Computational Maturation of a Minibinder Against a HigB Family Toxin

The target is a HigB family toxin from the FCB group of bacteria, the toxin half of a type II toxin-antitoxin system. The binder is a small helical protein. All structures and outcomes here are computed, not measured: a model predicts each interface and judges how well it should bind.

Target sequence: MRVISRKPLNEFARLYPDSQPGLSAWWKIMKAKSYERPSALKRDFPSASFIGGETTVFNIGGNKYRLVANIVYTMRTVFVEGVYTHIEYDRLTRAGLLGS

Starting binder sequence: MLEENYKKLKKEVSEEVYNKIKKLLDKIFEKYPEDTSEEDKEHIVAFLYDIAKKLKNGSEEYAEIVKKEVRNFMEQPLKGPHDELKEILKIILN

This is the structural model for those sequences.
């Protein structure tokens, strides 16, 4: 997949160093793989959640962190929206900034 | 490599359409310089090229699948794509 970009991952790992192994693993897999549809991605990421069209939420570091990405499967391209703590992710969801 | 992706995009759309898209891309790359590596620029232009190519060369059914997916991407709830990128996508889908 084309991944645009690694910057949000690096910034989050600087603030939350225990996120680095999970974020690095996610980036490595996404750069190496070419997913044609959500079902193919779900095989590699069984805990991924699909919300609101092309938005996918990945669990990083168990349930501590959420990586939010927009994936355009026909174009093999992934846009990273951001990485959040589960608390901040829940806050954004309640505010209607995710999934609405 | 970026120049090659610009040439590919120009080939898939009309010159008038390319000039409109190029102006918007220049705004994106100038407005967010810290967020836009050379690899990111190459990927963004390749993303646009691939959409234009698949709409031109795909079956009518496949083109509608592509359009639906790109429209859903433009309507993402968090930040979604930048306004300039959304405008480019509207131009390509039209």

The site poses a mixed chemical problem. Its middle is greasy, with the target's Val72, Met75 and Phe79 close together and Thr77 among them. Around this lie charged residues: the target's Arg2, Lys7 and Lys31 are positive, while its Glu54 and Glu81 are negative. The target's backbone at Tyr73 and Thr74 offers hydrogen bonds, and a loop at Leu98 and Gly99 forms one edge. A binder has to bury oil against oil, match charge with charge, and satisfy polar groups along the way.

The starting binder places Phe47 and Phe73 on the greasy middle, pairs Asp50 with the target's Arg2, and sets Glu69 against the target's Tyr73 and Thr74. Each step below mutates the current lead, and a variant replaces that lead only if it is predicted to bind better. Try to guess each result from the mutation alone.

1. Step 1 makes the mutation glutamate 34 to leucine, in a binder loop. By the model's reckoning, this variant is as good a binder as the current lead, which stays in place. Residue 34 reaches the target's Lys7 through its backbone, and leucine keeps that hydrogen bond. Some packing by Glu69 and Leu78 disappears elsewhere. The likely reason for the tie is that the side chain at 34 does little of the work.

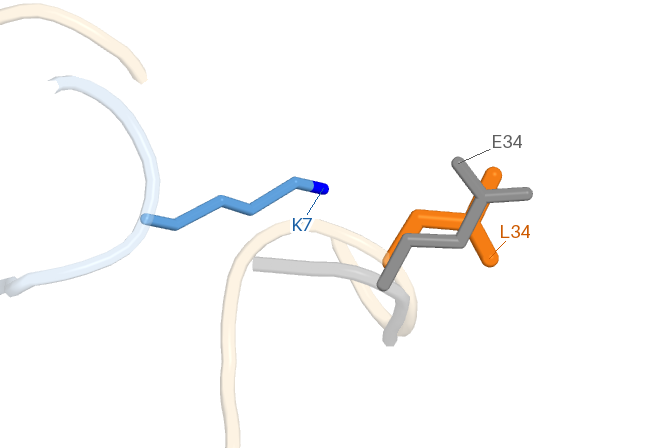
Glutamate 34 to leucine beside the target's Lys7, with the old side chain gray, the new one orange and the target's residue blue. The close-ups each come from a single predicted structure, whose polar contacts are dashed; the discussion ignores those that don't recur across predictions.

2. Step 2 makes the mutation glutamate 39 to isoleucine, on the binder's third helix. Under this change, the interface with the target is expected to become neither stronger nor weaker, so the lead is unchanged. Glu39 forms a salt bridge with the target's Lys31; isoleucine carries no charge and finds no lasting partner. Asp35 also loses its contacts with the target's Lys7. These losses look costly on paper, yet the prediction suggests that neither charge pair matters much to binding here.

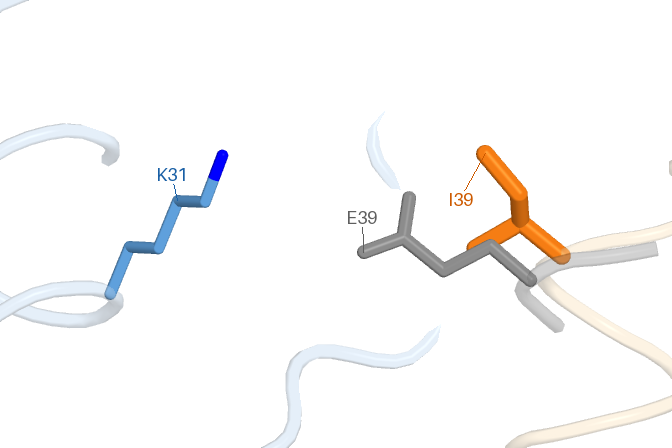
Glutamate 39 to isoleucine, with the target's Lys31.

3. Step 3 makes the mutation proline 77 to alanine, in the loop between the binder's last two helices. Versus the current lead, this variant is probably the stronger binder, and it becomes the new lead. Pro77 packs against the target's Leu98 and Gly99, whereas Ala77 only grazes them, along with the target's Asn70 and Glu81. The gains lie nearby: Leu78 now packs on the target's Asn70, and His82 on its Ile4 and Phe79. Some contacts by Asp35, Glu69 and Leu78 are lost in exchange. Perhaps the smaller side chain lets the neighboring residues settle better.

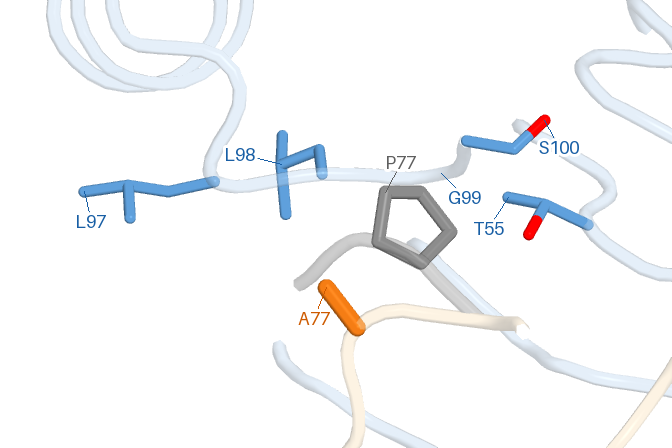
Proline 77 to alanine, with the target's Thr55, Leu97, Leu98, Gly99 and Ser100.

4. Step 4 makes four mutations together: phenylalanine 47 to arginine, glutamate 69 to aspartate, phenylalanine 73 to tyrosine and leucine 78 to isoleucine. By the model's reckoning, the combined variant is a far weaker binder than the current lead, which is kept. The model cannot settle on a binding arrangement, so there are no new contacts to read. In the lead, Phe47 covers the target's Val72, Met75, Thr77 and Phe79, and a charged arginine is a poor match for that greasy surface. That makes it a plausible culprit, but the four changes are not separated.

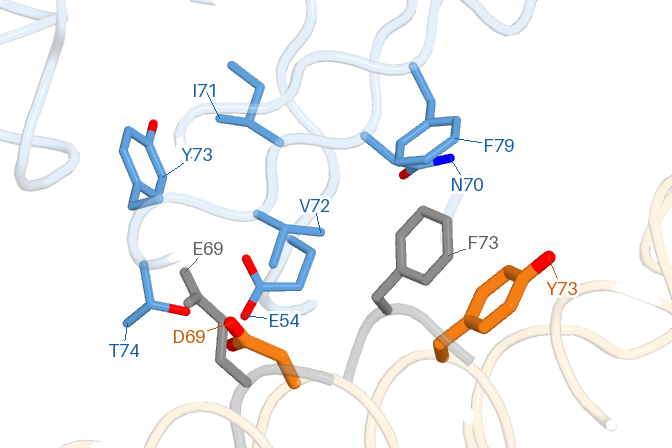
Glutamate 69 to aspartate and phenylalanine 73 to tyrosine, laid onto the earlier design's pose, with the target's Glu54, Asn70, Ile71, Val72, Tyr73, Thr74 and Phe79.

5. Step 5 makes the mutation lysine 79 to glutamine, in the same loop as Ala77. Under this change, the interface with the target is expected to become weaker, and the lead stands. The hydrogen bond from the backbone of residue 79 to the target's Glu81 survives. What goes is nearby: Gln76 loses its contacts with the target's Thr55 and Asn70, and Leu78 also leaves Asn70. Losing lysine's positive charge close to the target's negative Glu81 may contribute.

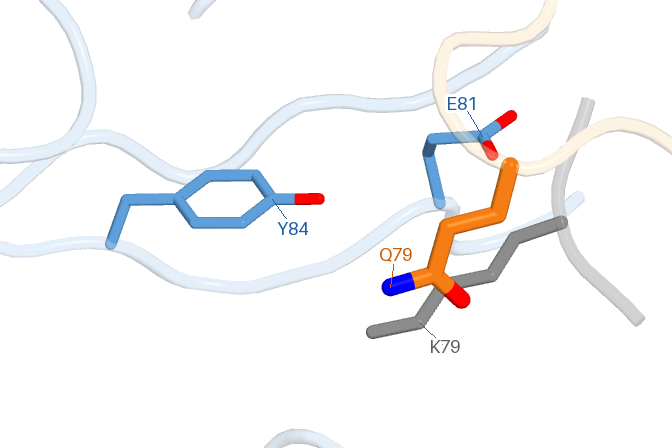
Lysine 79 to glutamine, with the target's Glu81 and Tyr84.

6. Step 6 makes four mutations together: phenylalanine 47 to glutamine, glutamate 69 to histidine, phenylalanine 73 to tryptophan and leucine 78 to histidine. Versus the current lead, the combined variant is probably a much weaker binder, so nothing is carried forward. Again no trustworthy arrangement emerges. Glutamine is polar where Phe47 meets a greasy patch, and histidine gives up the negative charge of Glu69. Either could hurt, but the group result cannot say which does.

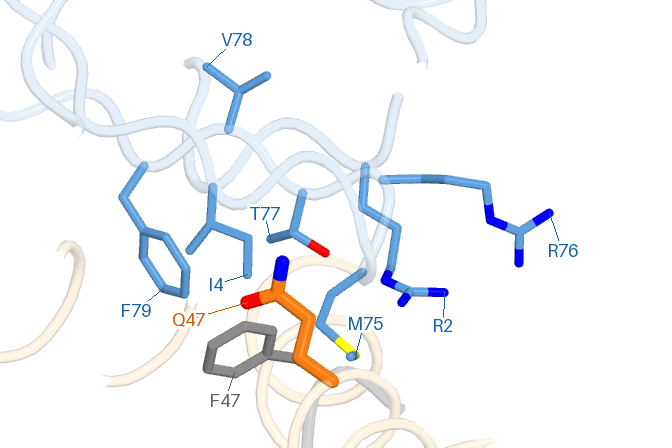
Phenylalanine 47 to glutamine, laid onto the earlier design's pose, with the target's Arg2, Ile4, Met75, Arg76, Thr77, Val78 and Phe79.

7. Step 7 makes the mutation aspartate 50 to histidine, on the third helix. By the model's reckoning, this variant is a far weaker binder than the current lead, which remains. Asp50 forms a salt bridge with the target's Arg2. Histidine has no negative charge to offer an arginine, and the model no longer finds a reliable pose. Because this change stands alone, the predicted loss belongs to position 50, most likely through the broken charge pair.

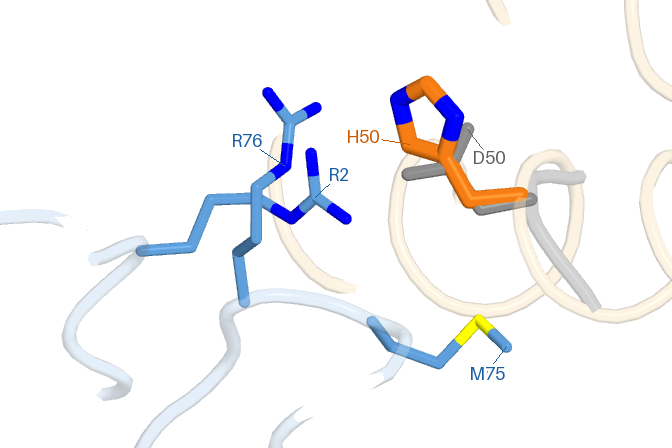
Aspartate 50 to histidine, laid onto the earlier design's pose, with the target's Arg2, Met75 and Arg76.

8. Step 8 makes the mutation glutamate 69 to glutamine, on the fourth helix. Under this change, the interface with the target is expected to become far weaker, and the lead does not move. Glu69 hydrogen-bonds to the backbone of the target's Tyr73 and Thr74 and to the Thr74 side chain, while packing on Val72, Tyr73 and Thr74. Glutamine, nearly the same size, keeps its hold on Thr74 but lets go of Tyr73 and Val72. It also removes a like charge near the target's Glu54, which might have seemed a benefit. The negative charge probably earns more from its hydrogen bonds than it loses to that repulsion.

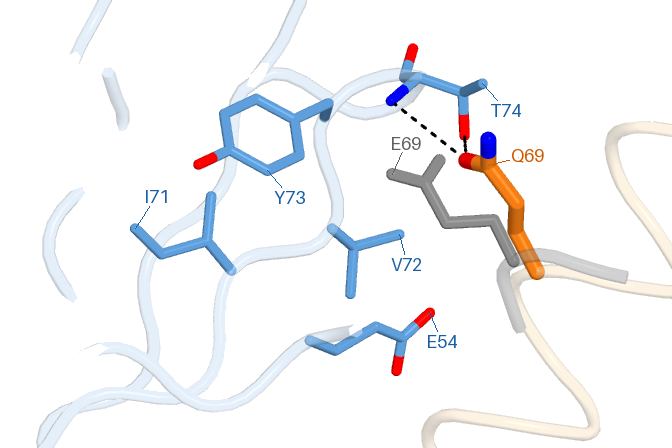
Glutamate 69 to glutamine, with the target's Glu54, Ile71, Val72, Tyr73 and Thr74.

9. Step 9 makes the mutation leucine 85 to methionine, on the fifth helix. Versus the current lead, this variant is probably a much weaker binder, and it is set aside. Leu85 packs on the target's Phe79; methionine, though also greasy, does not hold that contact. Gln76 and Leu78 lose contacts too, while Ala77 gains packing on the target's Asn70. Methionine's longer, floppier chain may simply fit less well against the ring.

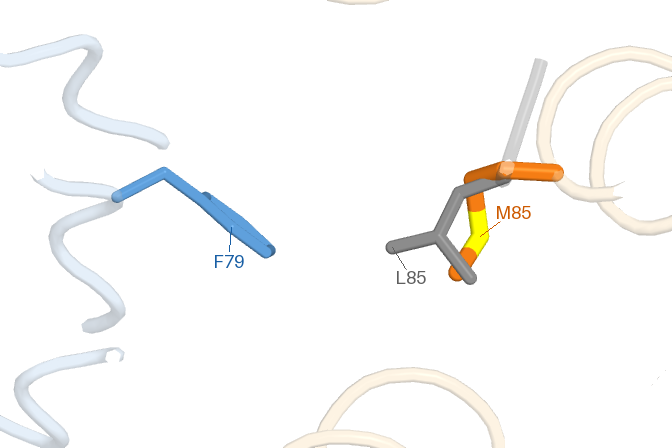
Leucine 85 to methionine, with the target's Phe79.

10. Step 10 makes four mutations together: isoleucine 44 to tyrosine, tyrosine 62 to asparagine, histidine 82 to tryptophan and leucine 85 to glycine. By the model's reckoning, the combined variant is a far weaker binder than the current lead, which is retained. No dependable pose is found. In the lead, Ile44 packs on the target's Ile4, His82 touches Ile4, Phe79 and Glu81, and Leu85 covers Phe79. Glycine has no side chain with which to cover anything, but its share of the damage cannot be isolated.

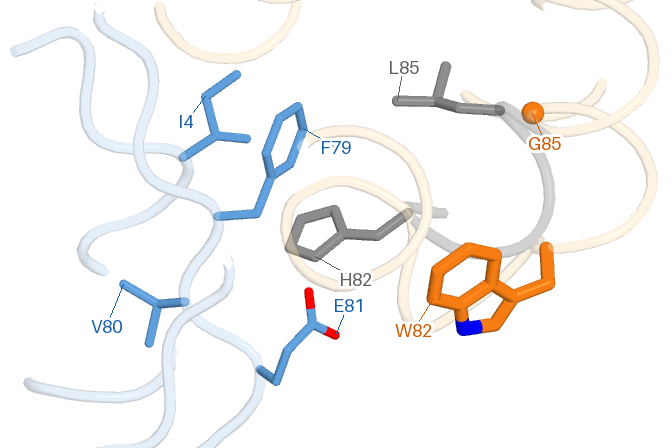
Histidine 82 to tryptophan and leucine 85 to glycine, laid onto the earlier design's pose, with the target's Ile4, Phe79, Val80 and Glu81.

11. Step 11 makes the mutation tyrosine 62 to asparagine, on the fourth helix. Under this change alone, the interface with the target is expected to become far weaker, so the lead holds. Tyr62 only brushes the target's Thr74, and asparagine loses even that. Gln76 and Leu78 give up contacts as well. So slight a direct contact hardly explains so large a drop; perhaps the bulky aromatic ring helps support the binder itself.

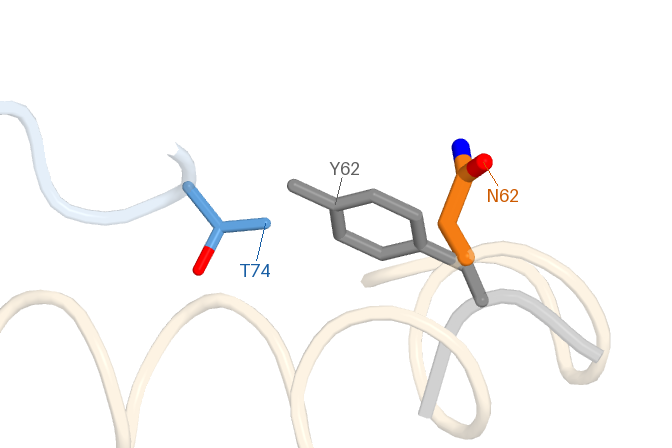
Tyrosine 62 to asparagine, with the target's Thr74.

12. Step 12 makes four mutations together: phenylalanine 47 to isoleucine, glutamate 69 to aspartate, phenylalanine 73 to tyrosine and alanine 77 to tryptophan. Versus the current lead, the combined variant is probably a much weaker binder, and the lead is untouched. The model offers no credible pose. Isoleucine is greasy but lacks the flat ring of Phe47, aspartate is shorter than Glu69, and tryptophan is far bulkier than Ala77. Any of these may matter, and the result does not choose among them.

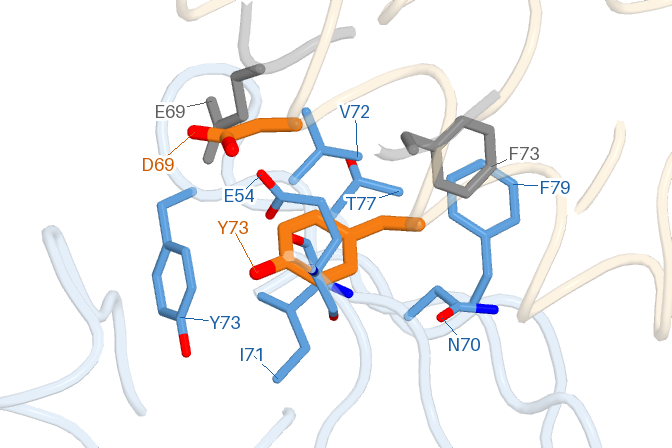
Glutamate 69 to aspartate and phenylalanine 73 to tyrosine, laid onto the earlier design's pose, with the target's Glu54, Asn70, Ile71, Val72, Tyr73, Thr77 and Phe79.

13. Step 13 makes the mutation glutamate 69 to arginine. By the model's reckoning, this variant is a far weaker binder than the current lead, which is kept. Arginine would bring a positive charge near the target's negative Glu54, yet the model loses any convincing pose. The likely explanation is that a long, positive side chain cannot replace glutamate's hydrogen bonds with the target's Tyr73 and Thr74.

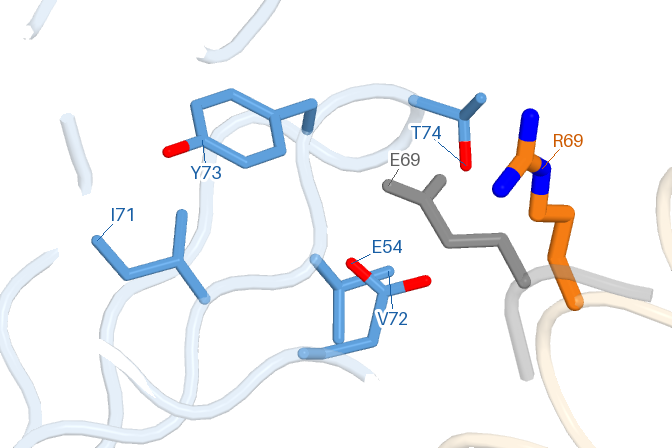
Glutamate 69 to arginine, with the target's Glu54, Ile71, Val72, Tyr73 and Thr74.

14. Step 14 makes four mutations together: glutamate 34 to aspartate, glycine 58 to serine, glutamine 76 to serine and proline 81 to tyrosine. Under these changes, the interface with the target is expected to become stronger, and the combined variant becomes the new lead. Asp34 makes a backbone hydrogen bond to the target's Lys7. Ser58 does not meet the target. Ser76 trades the contacts of Gln76 with the target's Gly52, Thr55 and Asn70 for a hydrogen bond to the backbone of Glu54. Tyr81 lightly touches the target's Ile4. Meanwhile, the backbone of Ala77 gains a hydrogen bond to the target's Asn70, though Ala46 and His82 each lose a contact. The credit belongs to the group, since nothing here separates its members.

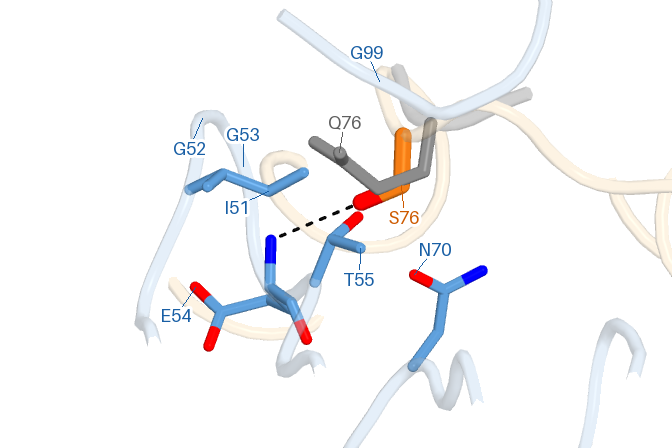
Glutamine 76 to serine, with the target's Ile51, Gly52, Gly53, Glu54, Thr55, Asn70 and Gly99.

15. Step 15 makes the mutation alanine 77 to serine. Versus the current lead, this variant is probably the weaker binder, and the lead stays as it is. The backbone hydrogen bond to the target's Asn70 persists, but packing on the target's Leu98 and Gly99 is lost. Ser76 and His82 also drop hydrogen bonds, while Glu39 regains its salt bridge with the target's Lys31. Serine is about as small as alanine but polar, which may suit it less to a place beside a leucine.

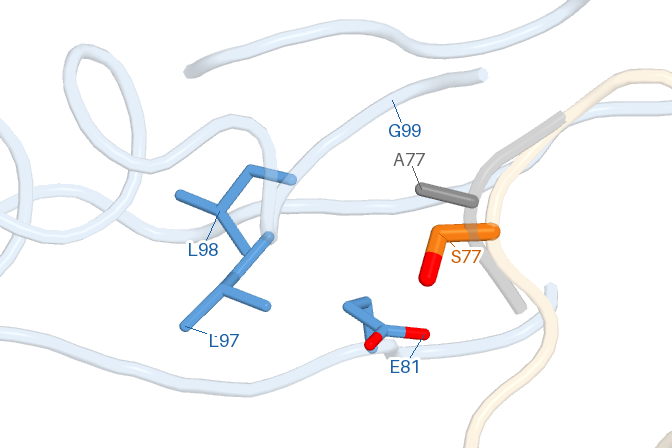
Alanine 77 to serine, with the target's Glu81, Leu97, Leu98 and Gly99.

16. Step 16 makes the mutation glutamate 69 to phenylalanine. By the model's reckoning, this variant is a far weaker binder than the current lead, which is not replaced. Phe69 packs on the target's Glu54 and Thr74 but forms none of glutamate's hydrogen bonds. Gains by Glu39, Ala46 and Ser76 do not make up for this. A greasy ring probably cannot serve the polar groups that glutamate satisfies.

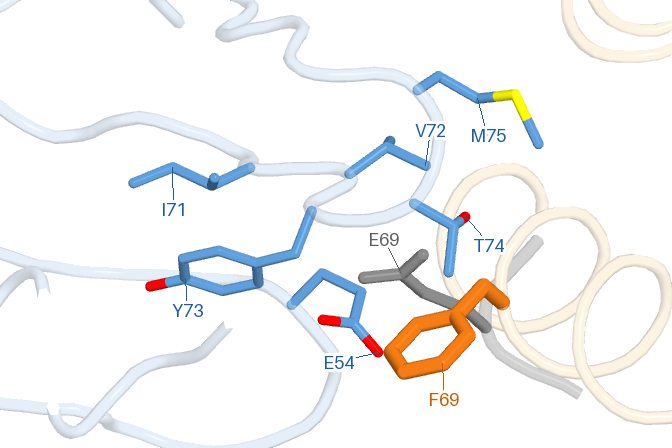
Glutamate 69 to phenylalanine, with the target's Glu54, Ile71, Val72, Tyr73, Thr74 and Met75.

17. Step 17 makes four mutations together: aspartate 34 to serine, phenylalanine 47 to leucine, isoleucine 65 to methionine and glutamate 69 to tyrosine. Under these changes, the interface with the target is expected to become far weaker, and the lead persists. No firm pose survives to be examined. Tyrosine lacks glutamate's negative charge, and position 69 has already proved sensitive in the model, so it is a reasonable suspect. The effect of leucine at 47 stays unresolved.

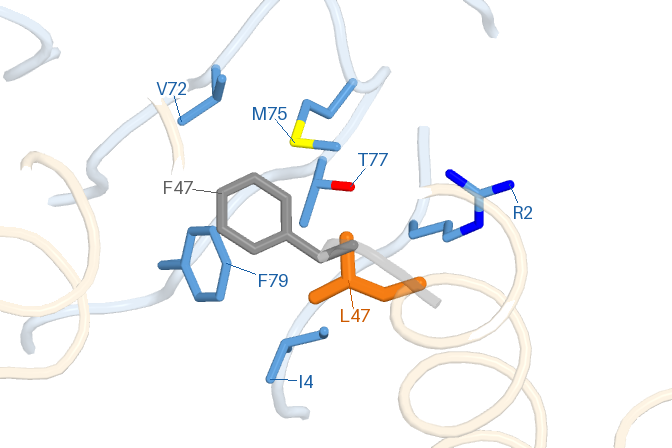
Phenylalanine 47 to leucine, with the target's Arg2, Ile4, Val72, Met75, Thr77 and Phe79.

18. Step 18 makes the mutation valine 66 to phenylalanine, on the fourth helix. Versus the current lead, this variant is probably a much weaker binder, so the lead is unchanged. Val66 packs on the target's Thr74 and Met75; Phe66 keeps only Met75, and the whole binder shifts. New contacts form, including one from His43 to the backbone of the target's Val3, but Asp35 loses its salt bridge with Lys7 and Phe47 its packing on Val72. The larger ring is probably too big for the space valine fills.

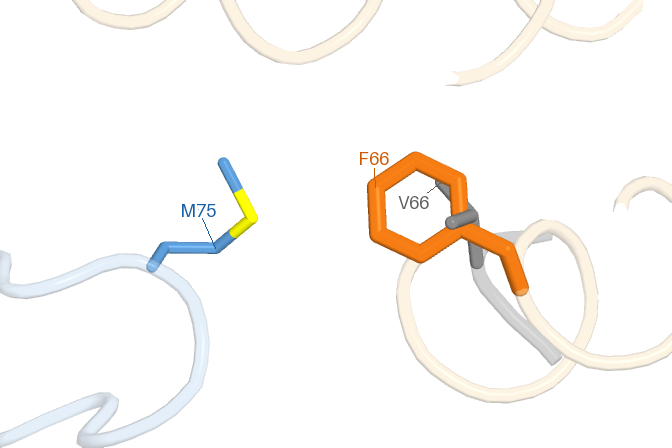
Valine 66 to phenylalanine, with the old binder laid onto the new pose and the target's Met75.

19. Step 19 makes the mutation serine 76 to glutamine. By the model's reckoning, this variant is as good a binder as the current lead, which therefore stays. Gln76 recovers its contacts with the target's Gly52, Thr55 and Asn70 and gives up the bond to the backbone of Glu54. Elsewhere, Ala77 loses its hydrogen bond to Asn70, while Glu39 and Ala46 gain contacts. One set of polar contacts seems to stand in for the other, so serine 76 by itself probably does not account for the gain in step 14.

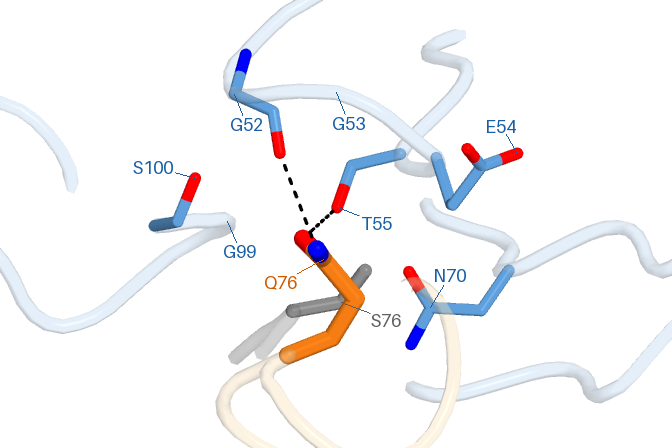
Serine 76 to glutamine, with the target's Gly52, Gly53, Glu54, Thr55, Asn70, Gly99 and Ser100.

The best design overall is therefore the lead from step 14, which combines alanine 77 with aspartate 34, serine 58, serine 76 and tyrosine 81. It is predicted to bind far better than the starting design.

Final binder sequence: MLEENYKKLKKEVSEEVYNKIKKLLDKIFEKYPDDTSEEDKEHIVAFLYDIAKKLKNSSEEYAEIVKKEVRNFMESALKGYHDELKEILKIILN

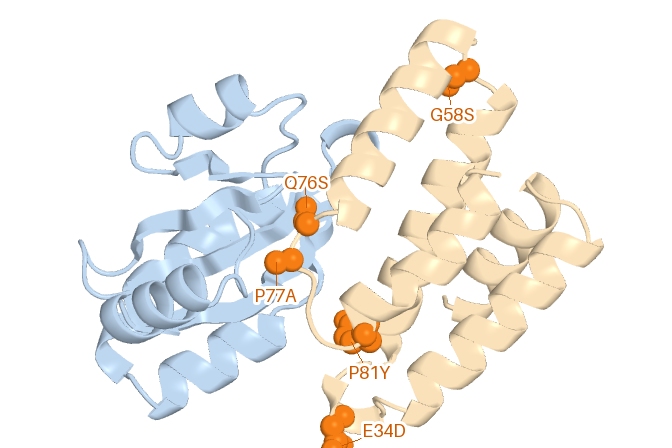
The whole final complex, with the target pale blue, the binder pale orange and the side chains that differ from the start shown as orange spheres.

What does this target want from a binder? The predictions favor a negative charge at two positions. Asp50 answers the target's Arg2, and histidine there is predicted to be costly. Glu69 serves the target's Tyr73 and Thr74; glutamine, arginine and phenylalanine each fail there alone, so neither similar size, opposite charge nor added grease is a substitute. Aspartate at 69 appears only in groups, so its own effect is unknown.

The greasy middle favors well-fitted nonpolar side chains. Val66 and Leu85 look sensitive to shape, since phenylalanine at 66 and methionine at 85 are both predicted to weaken binding. Phe47 and Phe73 cover much of the same surface and are sensible to keep, although their replacements were only tried alongside other changes. Tyr62 also deserves protection, even though it hardly meets the target.

In the loop, the predictions favor a small, nonpolar residue at 77: alanine does better than proline or serine. Lysine is preferred to glutamine at 79. Position 76 accepts serine or glutamine equally well, and positions 34 and 39 tolerate the loss of their charge, at least in the starting design. The general advice is to avoid swapping a residue that both packs and hydrogen-bonds for one that does only part of the job, and to avoid adding bulk where a small side chain already fits.